# Editing a nanobody against a Streptomyces L,D-transpeptidase family protein

The target is an L,D-transpeptidase family protein from Streptomyces.

Target sequence: MTEPPPVLLRPKDGSVPLGWEAIRVARFYGLQVLTRLNPPGTVVIDPVGQAVYLFVALGATGQWPPLPEQGRLTVTTSVDLPPASRRTPPGTYWLVPPSRGAIRLTNADALRKALADLLPEWTGGLR

Starting nanobody, numbered sequentially along its chain: DVQLVESGGGLVNPGGSLRLSCAASGRDFSKRIMGWFRQAPGKEREFVVAIVLRYAIPDAVSLEGRFTISRDNAKNTVYLQINSLRPEDTAVYYCASENRRSGGDFTDPDGVGYWGQGTLVTVSS

Here is the predicted structure of the unmutated complex.
Amino acid sequence: MTEPPPVLLRPKDGSVPLGWEAIRVARFYGLQVLTRLNPPGTVVIDPVGQAVYLFVALGATGQWPPLPEQGRLTVTTSVDLPPASRRTPPGTYWLVPPSRGAIRLTNADALRKALADLLPEWTGGLR
Amino acid sequence: DVQLVESGGGLVNPGGSLRLSCAASGRDFSKRIMGWFRQAPGKEREFVVAIVLRYAIPDAVSLEGRFTISRDNAKNTVYLQINSLRPEDTAVYYCASENRRSGGDFTDPDGVGYWGQGTLVTVSS
């Protein structure tokens, strides 16, 4: 099912034009989380920042627990999306590319659960 | 836990090709991050390429497309196709696998969970 809106950032006024928010996490946690998402949505790699971006529906993280410092986990609406054809470094590139020109969203609850398995400090050490 | 056995190394002429294989044991092969590193004489072991599910993760400095990783989940095997071989590709090539329980930066040798014993590729001049 691929019918999402256009996904490129339009930084005219800093608003999120495309109905998503991005989860940024340290690359090695991000790569591991992919194997717990079957399948993942669109994924961007930032090799300079050693980070991975995954995309969820805008507002989907509203019920998440407060984010831990572990894994450099953040939520952002500002992502330097790579050129459409860039699949390799240098610079940011698409690991899991958009489908038919659109970012495929990852299910936010599935992503939260997968990240919590990898980031025990997020669950308050109750793991 | 996981054992990795490489094969397919040998002596090749410049411009030639080789396919290296890595037979893996252990659970969850299809979900396990697998990859290849190499170590040239006198150099540190360096990341070449990894595969996460079906997606290849190339070396950040090597973008020429001469190295192609693939996996066969039915055979628990990872392959490295090396094309257009050059003398500077001479190295011991190591299969690598993540440790799914502890995590780590797989592109860093210190972050790899399991290593094979290596297979030597020699490119003559």

All structures and binding outcomes here come from computed models of the complex, and none is measured.

## R100T/D105F

What happens when the binder's CDR3 loop gives up two charges through R100T/D105F? The pair is computed to be strongly unfavorable. In the starting design, binder R100 hydrogen-bonds to target T35, though it sits near the like charge of target R36, and binder D105 rests against target F28. The variant cannot be placed reliably on the target, and the two edits' effects cannot be separated. The start remains the working design.

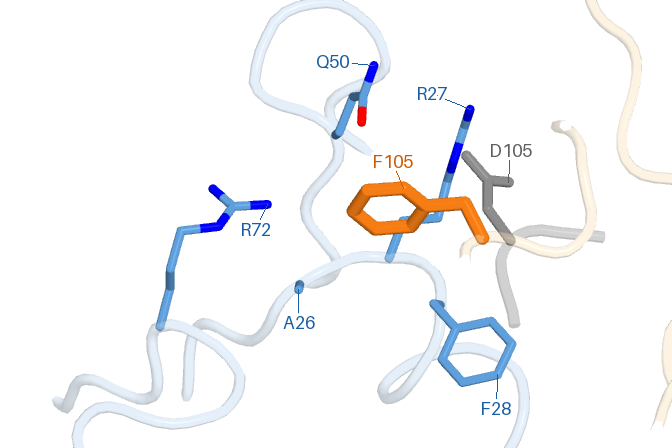
D105F near target R27, F28 and Q50, with the old side chain gray, the new one orange and target residues blue. Each close-up shows one of several predicted models, with close polar atoms joined by dashes; some don't hold up in repeat predictions, and the text doesn't count them.

## G103K/D105S

How does a more positive CDR3, with G103K/D105S, compare? It makes a much poorer predicted binder and is set aside. Beforehand, binder G103 only grazes target Q32, while binder D105 lies against target F28. Losing either glycine's flexibility or aspartate's charge could matter, but the modelled complex is too uncertain to tell.

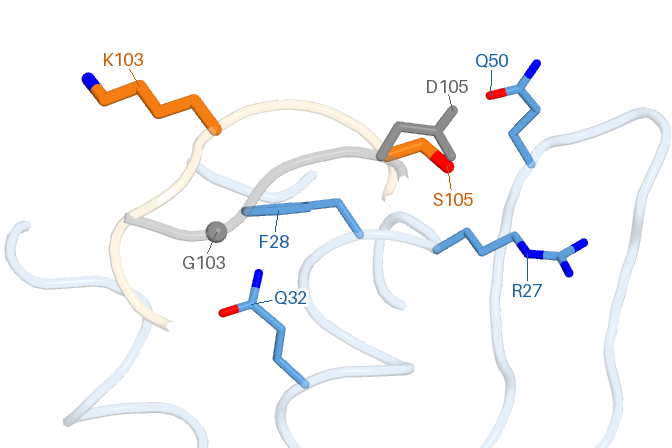
G103K/D105S with target R27, F28, Q32 and Q50.

## I57L

Does moving a side-chain branch in CDR2, through I57L, matter? The edit is computed to be favorable and enters the working design. Isoleucine touches L31 on a target helix, whereas leucine meets L95 on a target strand. Both side chains are hydrophobic and equal in size, so the gain probably comes from shape.

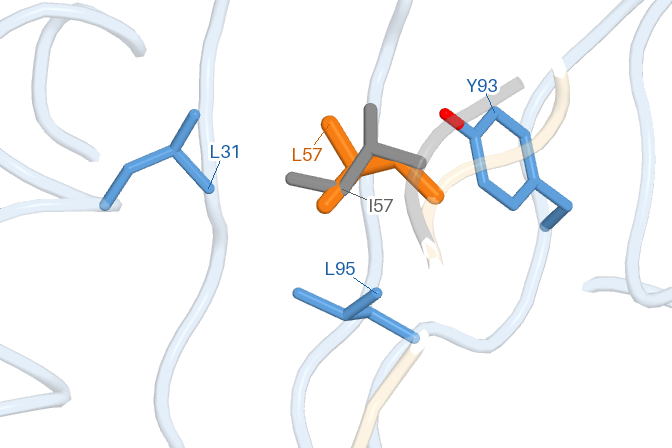
I57L among target L31, Y93 and L95.

## P58H

What does P58H do at the next CDR2 position? It gives a much better predicted binder and is carried forward. Histidine keeps proline's contacts with target T88, P89 and Y93 and adds a backbone hydrogen bond to Y93. Unlike proline, it has a backbone NH to donate, which may explain the gain. Binder L57 also picks up target I45, although binder R100 loses a backbone hydrogen bond to target R36.

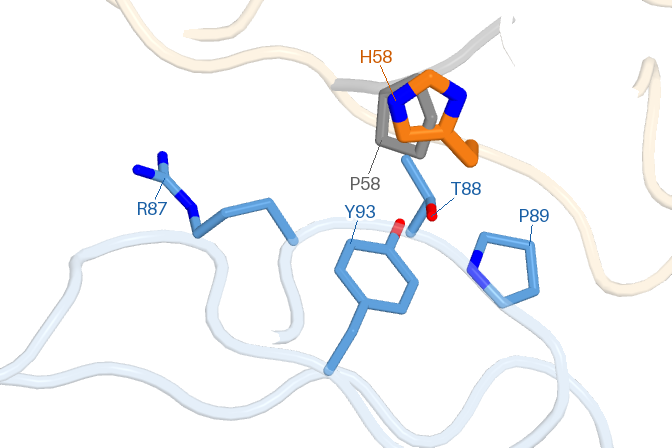
P58H beside target R87, T88, P89 and Y93.

## T107P

How does CDR3 respond to T107P? The edit is computed to be roughly neutral, and the working design keeps threonine. Its hydrogen bond to target R27 gives way to proline packing against the same residue. That bond may be worth little, or the packing may compensate for it.

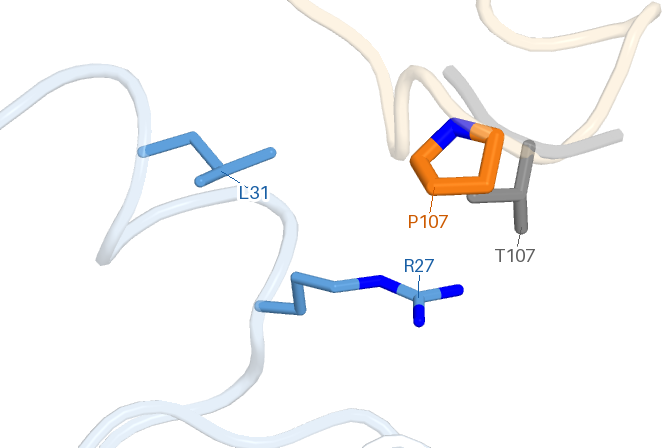
T107P with target R27 and L31.

## L57W/T107I

What comes of adding hydrophobic bulk to CDR2 and CDR3 with L57W/T107I? The variant is a poorer predicted binder and is not kept. Binder L57 by now contacts target L31 and I45, and tryptophan retains both while reaching target R27. Binder I107 touches that arginine but cannot make threonine's hydrogen bond. Elsewhere, binder D105 gains contact with target F28, and binder H58 stops packing against target Y93. The large ring may displace its neighbor, but neither edit is isolated.

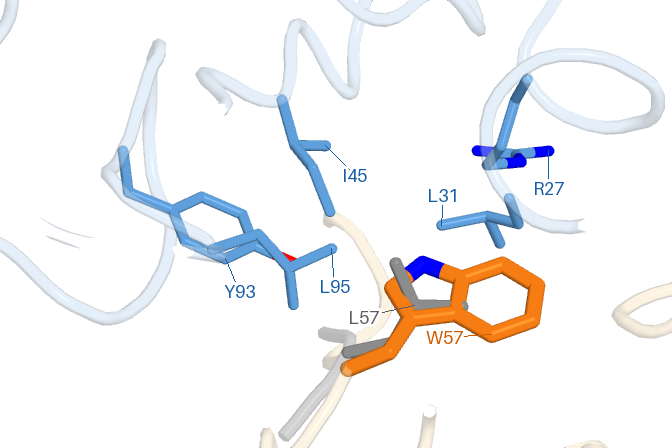
L57W amid target R27, L31, I45, Y93 and L95.

## D59S

What if D59S removes a negative charge from CDR2? This is computed to be highly unfavorable, so aspartate stays. Binder D59 forms a salt bridge with target R27, while serine finds no lasting partner. Binder L57 also loses target L31, and binder H58 loses both its packing and its hydrogen bond with target Y93. Binder L63 gains contact with target P89, but the wider losses suggest that the salt bridge holds this loop in position.

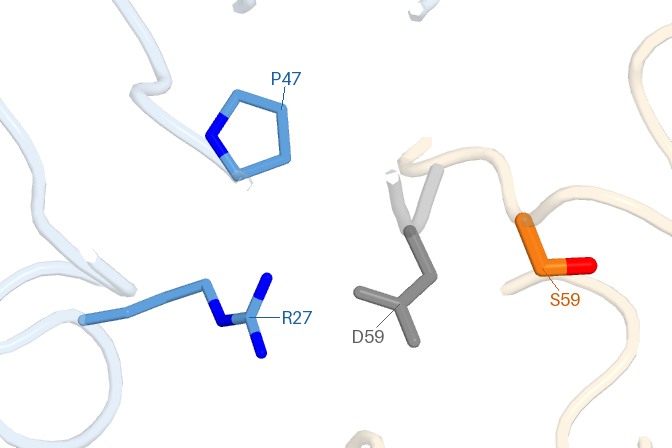
D59S near target R27 and P47.

## Y55K

Can lysine stand in for the CDR2 tyrosine, as in Y55K? The result is a poorer predicted binder, and tyrosine is retained. Binder Y55 spreads across target L95, V96 and P97, whereas lysine reaches only L95. A flexible, charged chain seems to cover this nonpolar patch less well than a broad ring.

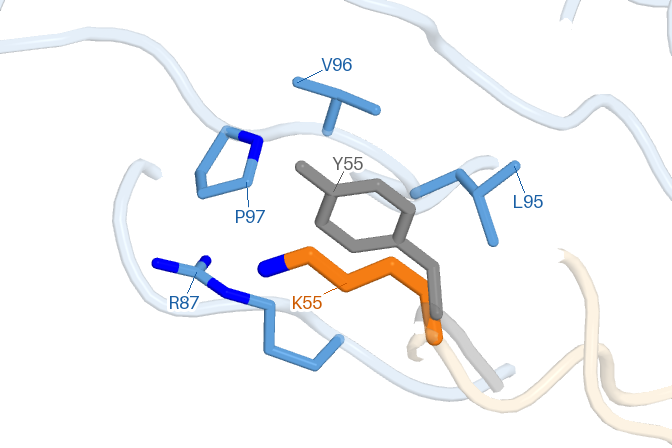
Y55K with target R87, L95, V96 and P97.

## A56L/D105Y

How do the larger side chains of A56L/D105Y fare in CDR2 and CDR3? Together they are computed to be very unfavorable, and both are dropped. In the working design, binder A56 just brushes target Y93 and L95, and binder D105 now forms a salt bridge with target R27. The variant has no dependable bound arrangement, so crowding by leucine and loss of the charge pair are only possible explanations.

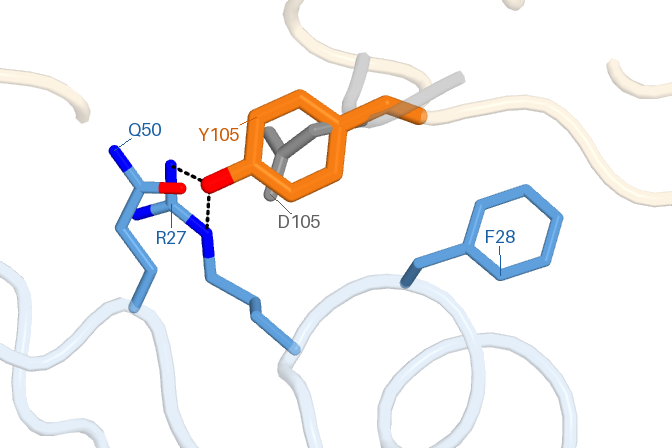
D105Y beside target R27, F28 and Q50.

## L53P

What is the effect of L53P in CDR2? A far poorer predicted binder results, leaving the working design unchanged. Binder L53 sits against L34 and T35 on a target helix, and with proline the model settles on no convincing complex. Proline shortens the side chain's reach, restricts the backbone and removes its NH, any of which could upset the fit.

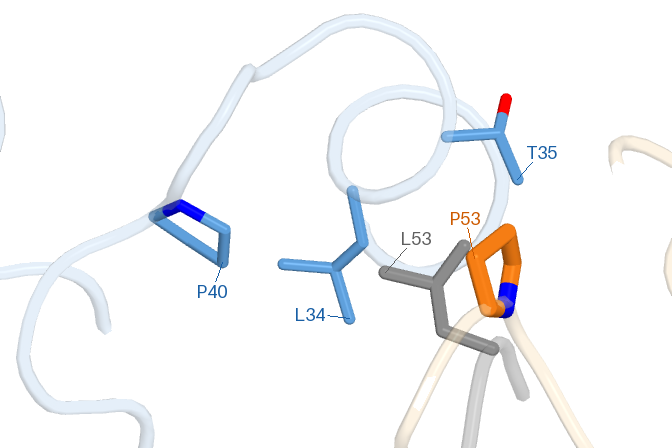
L53P near target L34, T35 and P40.

## L57P/D105E

Where does L57P/D105E lead, with proline in CDR2 and a longer acid in CDR3? The combination is computed to be strongly unfavorable and is discarded. At stake are binder L57's contacts with target L31 and I45 and binder D105's salt bridge with target R27. Glutamate preserves the charge, which casts suspicion on proline, but the variant's placement is uncertain and either edit could be responsible.

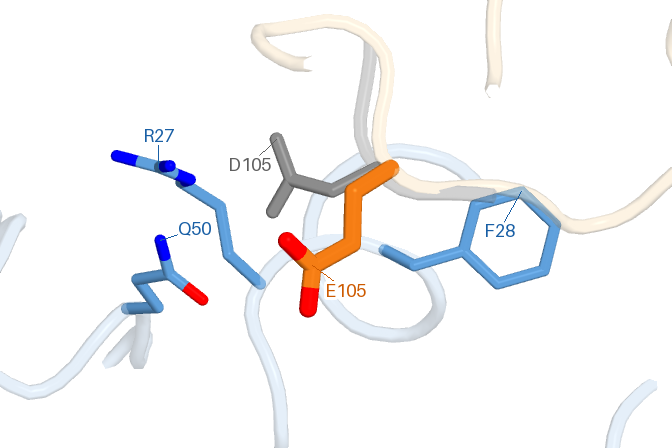
D105E, with the variant laid onto the earlier design's pose, beside target R27, F28 and Q50.

## Y55S

Does a small polar residue suit CDR2 in Y55S? The variant is a much poorer predicted binder and is not adopted. Serine touches target L95 and hydrogen-bonds to its backbone, but gives up tyrosine's contacts with target V96 and P97. The new bond apparently cannot repay the lost nonpolar coverage.

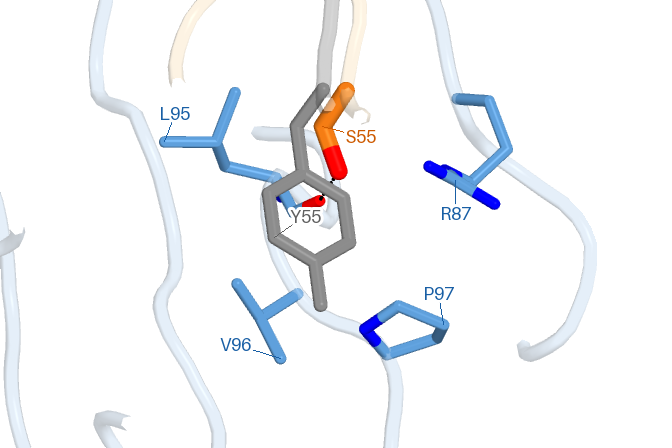
Y55S alongside target R87, L95, V96 and P97.

## Y55I

What about a hydrophobic replacement, Y55I? It too is computed to be highly unfavorable, and tyrosine stays. Of the ring's target partners, isoleucine keeps only L95. Binder L57 also parts from target I45, and binder H58 loses packing against target P89 and Y93, while binder L63 picks up that proline. Hydrophobicity seems insufficient without the ring's reach and flat shape.

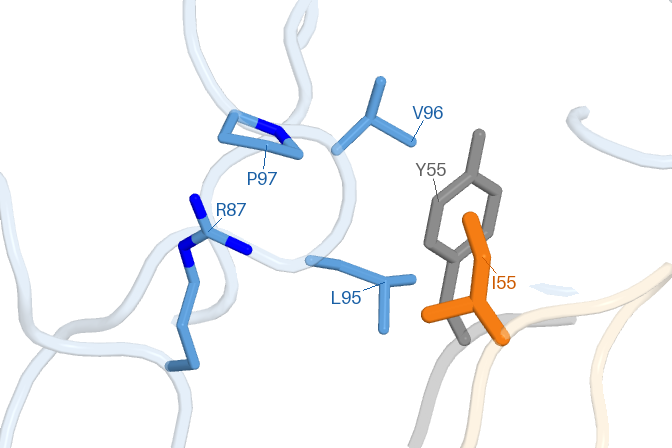
Y55I near target R87, L95, V96 and P97.

## Y55T

How does Y55T, offering both a hydroxyl and a methyl group, perform? It yields a far poorer predicted binder and is rejected. No reliable complex emerges to show what replaces tyrosine's contacts with target L95, V96 and P97. Lysine is the least damaging of these four replacements, perhaps because its long chain best approximates tyrosine's reach.

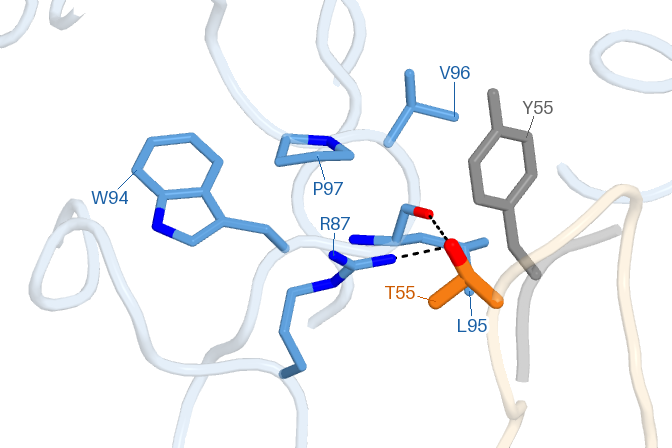
Y55T with target R87, W94, L95, V96 and P97.

## L53K/E98D

What follows when L53K/E98D adds a charge to CDR2 and shortens an acid in CDR3? The pair is computed to be favorable, and both edits join the working design. Binder K53 gives up leucine's contact with target L34, keeps target T35, and hydrogen-bonds to target N38 and the backbone of target L37. Lysine plausibly suits this junction of helix and loop because its stem can pack while its tip reaches polar groups.

Binder D98 hydrogen-bonds to target Q32, which glutamate only skims. Binder R100 regains its backbone bond to target R36, and binder R101 forms a salt bridge with target D117, though it also approaches the positive target R36. Neither edit can be credited alone.

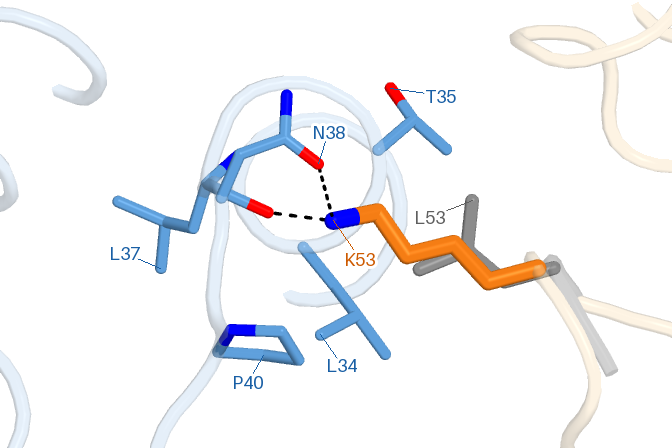
L53K among target L34, T35, L37, N38 and P40.

## R100N

What does a shorter, neutral side chain do in CDR3 with R100N? The variant is a poorer predicted binder, so arginine remains. Binder R100's backbone hydrogen bond to target R36 disappears, and asparagine makes only glancing contact with target Q32. Binder R101 escapes the like charge of target R36 but loses its salt bridge with target D117. Arginine at position 100 may therefore help to position this stretch of the loop.

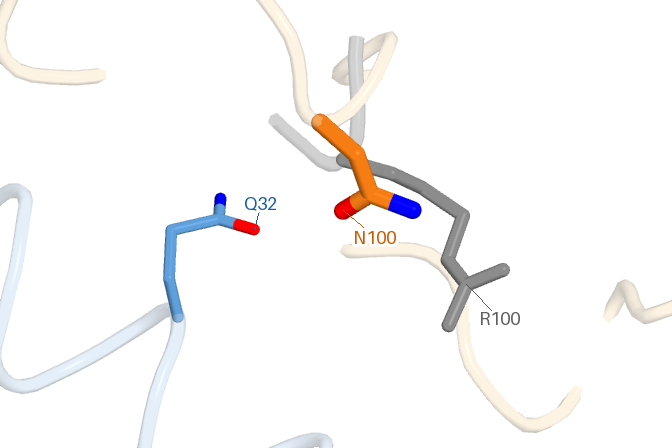
R100N near target Q32.

## I57L/P58H/L53K/E98D

The best design overall carries these four edits. It is a much better predicted binder than the start, and its interface is modelled with confidence.

Final sequence: DVQLVESGGGLVNPGGSLRLSCAASGRDFSKRIMGWFRQAPGKEREFVVAIVKRYALHDAVSLEGRFTISRDNAKNTVYLQINSLRPEDTAVYYCASDNRRSGGDFTDPDGVGYWGQGTLVTVSS

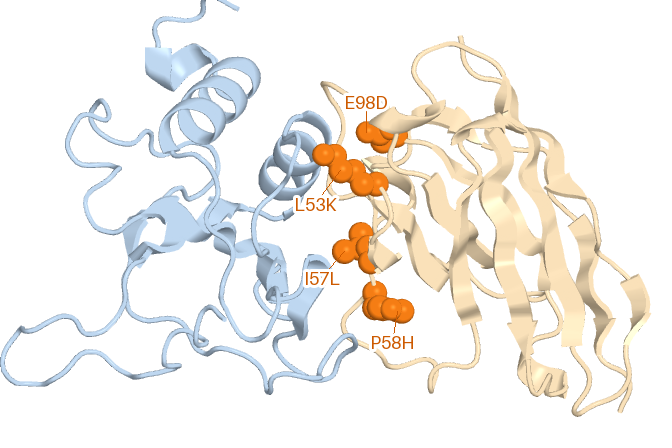
The final complex, with the target pale blue, the binder pale orange and the side chains of I57L/P58H/L53K/E98D as orange spheres.

The predictions favor a CDR2 that combines close packing with well-placed polar groups. Binder Y55 supplies a broad ring over target L95, V96 and P97, and binder L57 a medium-sized hydrophobic chain against target L31 and I45. Binder H58 offers packing and a backbone hydrogen bond to target Y93, while binder D59 provides an acid for target R27.

They also favor binder K53 and D98, taken together, for hydrogen bonds to target L37, N38 and Q32, and arginine at binder position 100. Binder D105, another partner of target R27, is prudent to keep, although it is only ever changed alongside another residue. Binder position 107 accepts threonine or proline.

The models argue against replacing the binder's Y55 ring with a small or aliphatic side chain, removing its D59 charge, or putting proline at position 53. Proline and tryptophan at binder position 57 also look unpromising, on the weaker evidence of paired edits.